Design review of a nanobody against a chromosome segregation ATPase

The target is a chromosome segregation ATPase from Gammaproteobacteria, possibly just one domain of it. The site is mostly helical, with leucines set among charged and polar residues, and includes a short loop.

Target sequence: MKESLKQHLEQLHDTLSKGEPLDSESKDLLKQLDADIQKVLSGEEDEGLSYRLEQQAVDFEGQHPQLSAILRDIMDALSKMGI

Starting nanobody: QVQLQESGGGLVQAGGSLRLSCTTSGFLTAMDIISWFRQAPGEEREFVGEIDLLYDVTRYADSVKGRFTISRDNAKNTFYLQMNSLKTEDTAVYYCARGDLLVSVGRPGNYDPWGQGTQVTVSS

All structures and binding effects described here, however plausible, are computed predictions and not measurements. Residues are numbered sequentially along each chain. Each round modifies the working design, the best variant so far.

Round 1 combines Thr29Leu, Tyr55Phe, Val105Thr and Tyr111His. Binder Tyr55 hydrogen-bonds to target Glu3 and lies against Lys6, Gln7 and Glu10, while Val105 rests on target Leu16 and Ser17. Thr29 grazes target Gln38, and Tyr111 has no steady contact. Engineered into the working design, the set is predicted to loosen binding greatly. No reliable bound arrangement emerges, and no single replacement can be blamed.

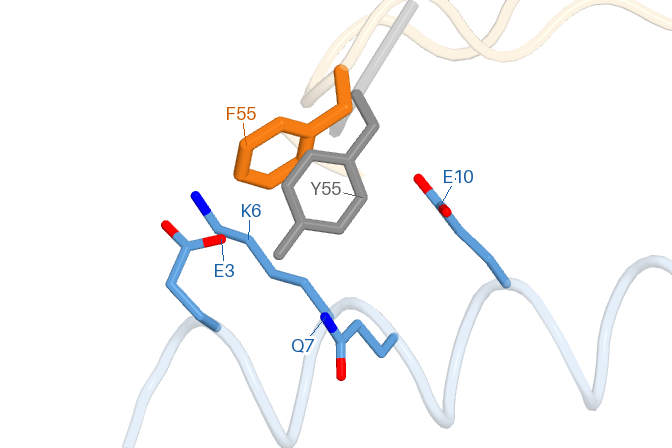
Tyr55Phe overlaid on the earlier pose near target Glu3, Lys6, Gln7 and Glu10, with the old side chain gray, the new one orange and target residues blue. Throughout, dashed lines are the polar contacts of just the one model drawn; the text follows the consensus of the predictions, so the two can differ.

Round 2 tries Met31Tyr in CDR1, where methionine nestles among target Leu9, Asp34, Ile37, Gln38 and Leu41. Should the binder carry it, affinity is expected to fall sharply. The complex cannot be placed with confidence. This largely hydrophobic patch probably accommodates a flexible chain better than a rigid ring.

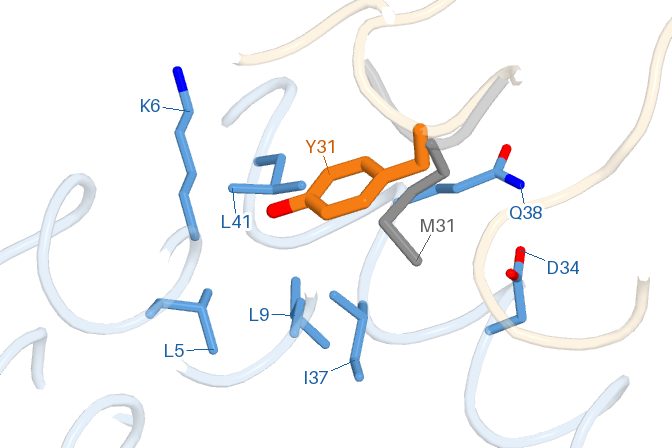
Met31Tyr overlaid on the earlier pose near target Leu9, Ile37 and Leu41.

Round 3 makes Asn110Tyr in CDR3, where asparagine just reaches target Lys27. Computed against the working design, the outcome is negative for binding. The bound position is uncertain, but a bulky neutral ring may be a poor partner for that lysine.

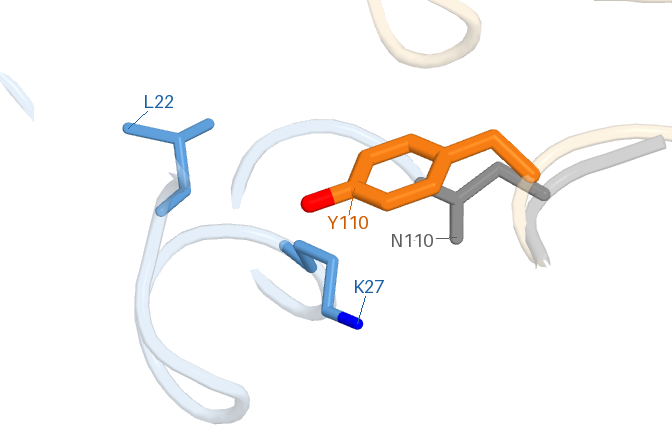
Asn110Tyr with target Leu22 and Lys27.

Round 4 tests Ser104Asn at a serine that only brushes target His13. In summary, it is a large predicted setback. No dependable complex results, and so slight a contact does not explain the loss. The loop may need a small residue here.

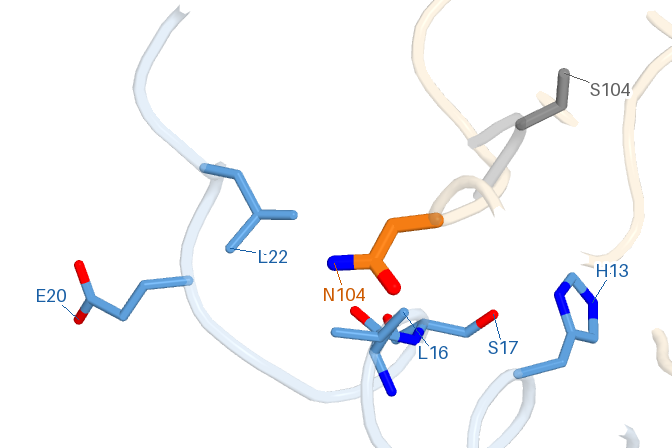
Ser104Asn overlaid on the earlier pose near target His13, Leu16 and Ser17.

Round 5 joins Tyr55Phe, Thr58Ala, Val105Thr and Asn110Asp. Tyr55 lies along the target's first helix, Val105 covers target Leu16 and Ser17, Asn110 skims target Lys27, and Thr58 has no lasting contact. Built into the working design, these greatly weaken modelled binding. There is no trustworthy structure, and their effects cannot be separated.

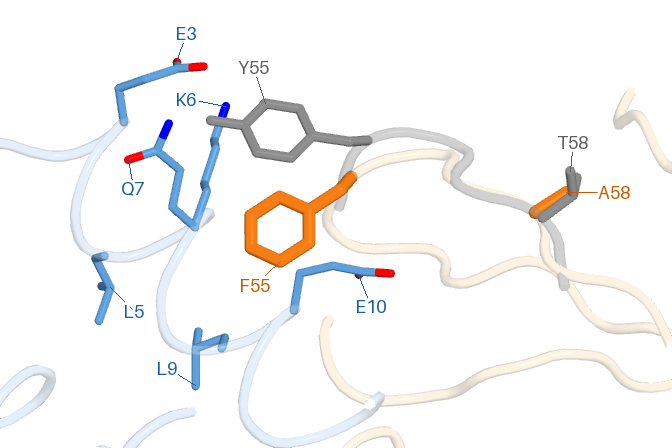
Tyr55Phe and Thr58Ala with target Glu3, Lys6, Gln7 and Glu10.

Round 6 changes only the valine lying on target Leu16 and Ser17, with Val105Glu. Should the binder carry glutamate here, its predicted affinity drops steeply. Its placement becomes unreliable, plausibly because a charge pressed against leucine loses water without gaining a partner.

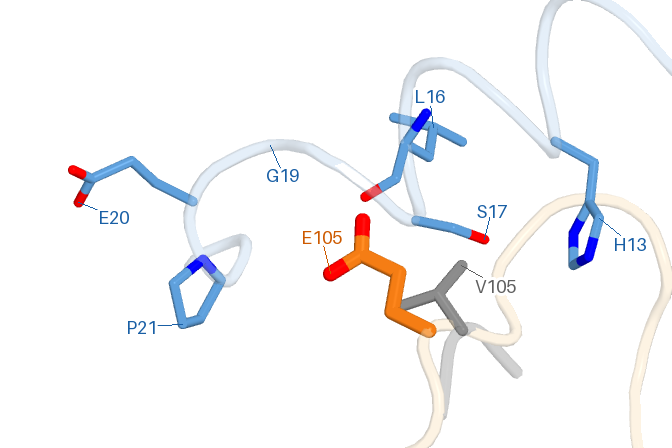
Val105Glu overlaid on the earlier pose near target Leu16, Ser17 and Glu20.

Round 7 applies Arg59Glu to the CDR2 residue that hydrogen-bonds to target Ser17. The computed outcome is strongly negative for binding, with no convincing complex. The shorter glutamate probably forfeits that bond and may be repelled by nearby target Asp14.

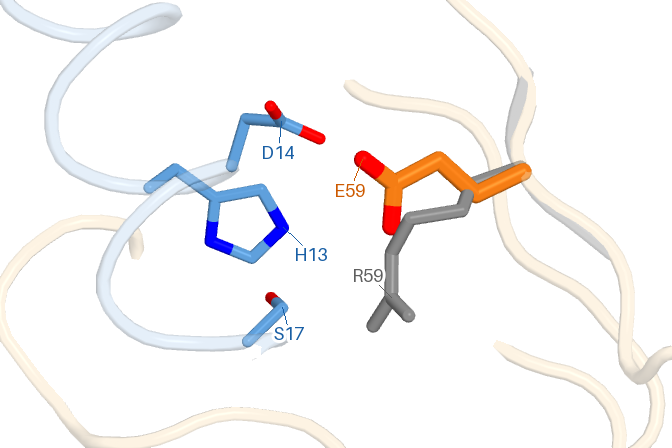
Arg59Glu overlaid on the earlier pose near target His13, Asp14 and Ser17.

Round 8 combines Tyr55Trp, Arg59Lys, Val105Pro and Asn110Phe. On the target, the old residues meet the first helix around Lys6, Ser17, the Leu16 patch and, faintly, Lys27, respectively. The prediction amounts to a major setback. No clear binding mode remains. Proline could distort CDR3, but any of the four may contribute.

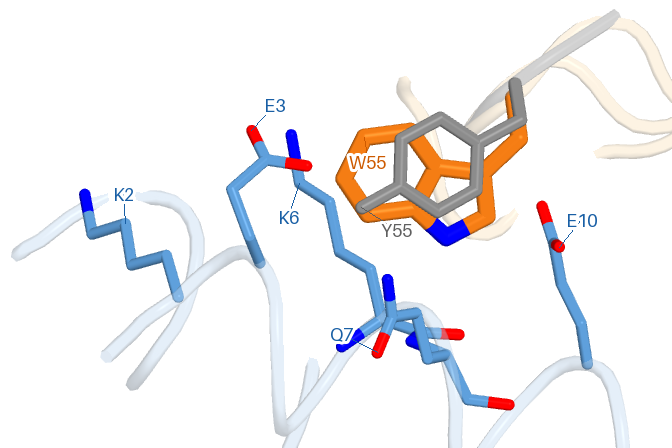
Tyr55Trp overlaid on the earlier pose near target Glu3, Lys6 and Glu10.

Round 9 brings Ala30Gly, Ile33Tyr, Asp100Arg and Val105Thr. Ala30 grazes target Leu41, Ile33 leans on target His13, Asp100 sits against the like-charged target Asp34, and Val105 covers target Leu16 and Ser17. Engineered together, they are predicted to loosen binding severely. Arginine might seem suited to Asp34, but without a credible complex or a separate test its effect is unknown. The starting nanobody remains the working design.

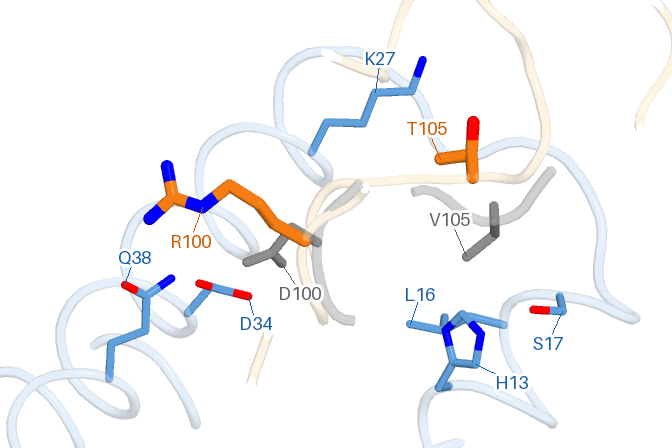
Asp100Arg and Val105Thr overlaid on the earlier pose near target Leu16, Ser17 and Asp34.

Round 10 takes Asn110Asp alone, at the asparagine that lightly touches target Lys27. Should the binder carry it, affinity is expected to rise greatly, and this becomes the working design. Asp110 packs against Lys27 and forms a salt bridge with it. The backbones of binder Leu101 and Leu102 gain hydrogen bonds to target Asp34, and Thr29 settles on target Gln38, though binder Glu50 and Asp100 lose some packing. The charge pair likely anchors CDR3. The same replacement appears in round 5, which points to its companions as the trouble there.

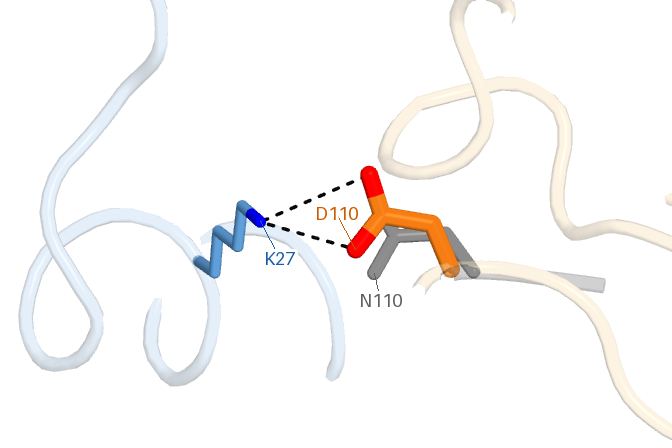
Asn110Asp with target Lys27.

Round 11 tries Leu54Val, where leucine rests on target Lys6 and Leu9. Computed against the working design, the outcome is strongly negative. Valine keeps Lys6 but loses Leu9, and binder Leu101 loses its backbone bond to target Asp34. The shorter chain seems unable to reach the helix's hydrophobic face.

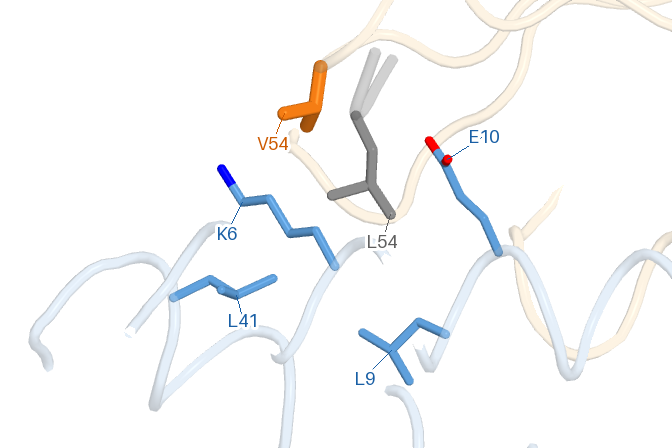
Leu54Val with target Lys6, Leu9, Glu10 and Leu41.

Round 12 combines Asp52Leu, Leu54Phe, Val57Lys and Gly109Glu. Asp52 sits near the like-charged target Glu10, which binder Val57 also touches. Leu54 meets target Lys6 and Leu9, and Gly109 has no stable contact. In summary, the set is a predicted improvement, and all four are carried forward. Leu52 contacts target His13, while Lys57 and Glu109 form salt bridges with target Glu10 and Lys27, respectively. Phe54 merely brushes target Lys6, Ile33 draws back from target His13, and Tyr55 loses its bonds to target Glu3. Better charge matching probably outweighs these losses, though no replacement is isolated.

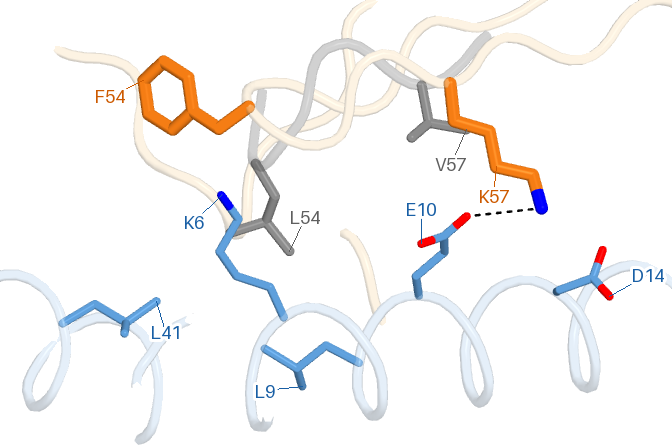
Leu54Phe and Val57Lys with target Lys6, Leu9 and Glu10.

Round 13 makes Ile33Trp, Glu50Thr, Lys57Arg and Asp110Arg. Ile33 skims target His13 and binder Glu50 hydrogen-bonds to it, while Lys57 and Asp110 pair with target Glu10 and Lys27. Introduced into the working design, the changes greatly loosen computed binding. No reliable complex is found. Arginine facing target Lys27 is a likely cause, although the other three may matter too.

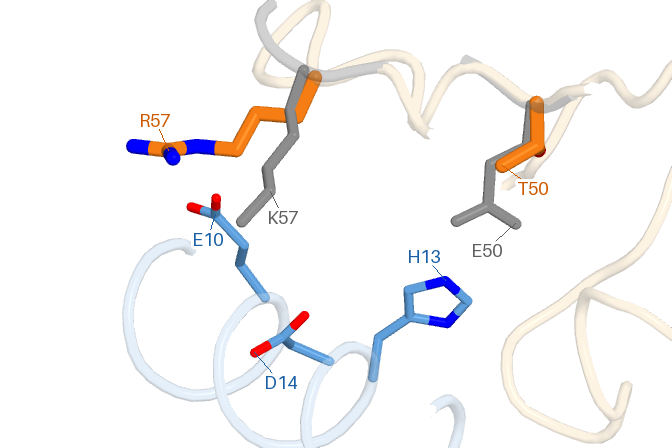
Lys57Arg and Glu50Thr overlaid on the earlier pose near target Glu10, His13 and Asp14.

Round 14 tests Thr29Ser, Tyr55Ala, Leu101Ile and Val103Glu. Thr29 touches target Gln38, Tyr55 covers target Lys6 and Glu10, and Val103 lies on target Leu30 and Lys31. Leu101 contacts target Leu9 and His13, with backbone bonds to His13 and Asp34. Should the binder carry all four, predicted affinity falls markedly. Ser29 hydrogen-bonds to target Gln38, but Ala55 retains little contact and Glu103 loses target Leu30. Both backbone bonds to target Asp34 disappear, as does the salt bridge from binder Lys57. Poorer seating of CDR3 may explain much of this.

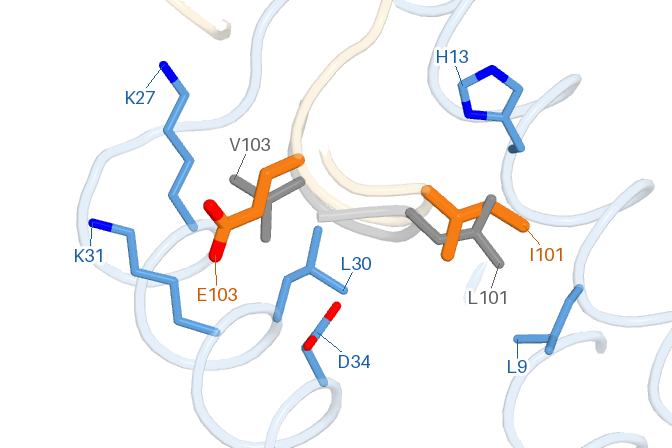
Leu101Ile and Val103Glu with target Leu9, His13, Leu30, Lys31 and Asp34.

Round 15 applies Tyr55Val to the tyrosine lying across target Lys6 and Glu10. The computed outcome is positive for binding, and the replacement is kept. Val55 rests on target Glu10 alone, but the backbones of binder Ala30 and Met31 gain hydrogen bonds to target Gln38, and Phe54 reaches target Lys2. A compact side chain may let its neighbours settle closer while keeping a contact that alanine lacks in round 14.

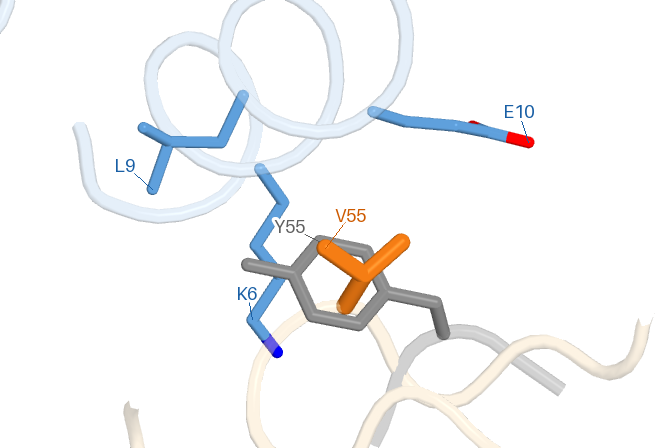
Tyr55Val with target Lys6, Leu9 and Glu10.

Round 16 joins Phe54Asn, Asp100Ser, Leu102Phe and Arg107Lys. Phe54 now spans target Lys2, Leu5, Lys6, Leu9 and Leu41, and Asp100 lies near target Asp34. Leu102 fits against target Leu12, Leu33 and Asp34, while Arg107 bonds to the backbone of target Gly19 and rests on Pro21. In summary, this is a large predicted setback. Ser100 hydrogen-bonds to target Asp34 and Phe102 packs more widely, but Asn54 makes only glancing contacts and Lys107 loses the bond to target Gly19. Backbone bonds from binder Ala30, Met31 and Leu101 to target Gln38 and Asp34 also go. These losses apparently outweigh the local gains.

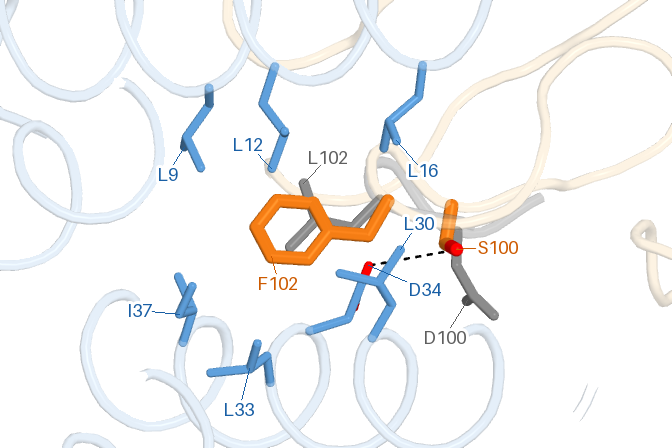
Leu102Phe and Asp100Ser with target Leu12, Leu30, Leu33, Asp34 and Ile37.

The best design overall comes from round 15 and is predicted to bind far better than the start. It carries Asp52Leu, Leu54Phe, Tyr55Val, Val57Lys, Gly109Glu and Asn110Asp, and its interface is modelled with confidence.

Final nanobody: QVQLQESGGGLVQAGGSLRLSCTTSGFLTAMDIISWFRQAPGEEREFVGEILLFVDKTRYADSVKGRFTISRDNAKNTFYLQMNSLKTEDTAVYYCARGDLLVSVGRPEDYDPWGQGTQVTVSS

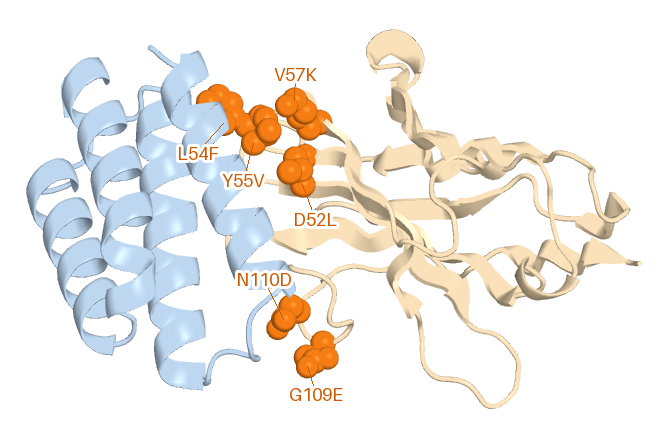
The whole final complex, with the target pale blue, the binder pale orange and side chains that differ from the start as orange spheres.

Against this target, the predictions favor a hydrophobic centre bordered by matched charges. Binder Met31, Phe54, Leu101, Leu102, Val103 and Val105 cover the target's leucines, supported by backbone hydrogen bonds to target His13, Asp34 and Gln38. The clearest single gain comes from aspartate at binder position 110, opposite target Lys27. Compact valine is preferred to tyrosine at 55, at least beside Phe54. Binder Leu52, Phe54, Lys57 and Glu109 are supported only as a group, and the Glu109 salt bridge is not among the final contacts. The favored polar pairings also include binder Glu50 with target His13, Lys57 with target Glu10, Arg59 with target Asp14 and Ser17, and Arg107 with target Gly19.

In the binder, the predictions argue against tyrosine at 31 or 110, shortening 54 to valine, asparagine at 104, and glutamate at 59 or 105. Less directly, the combined rounds caution against a positive charge at 110 and polar side chains at 54, 103 or 105, where the target offers hydrophobic surface.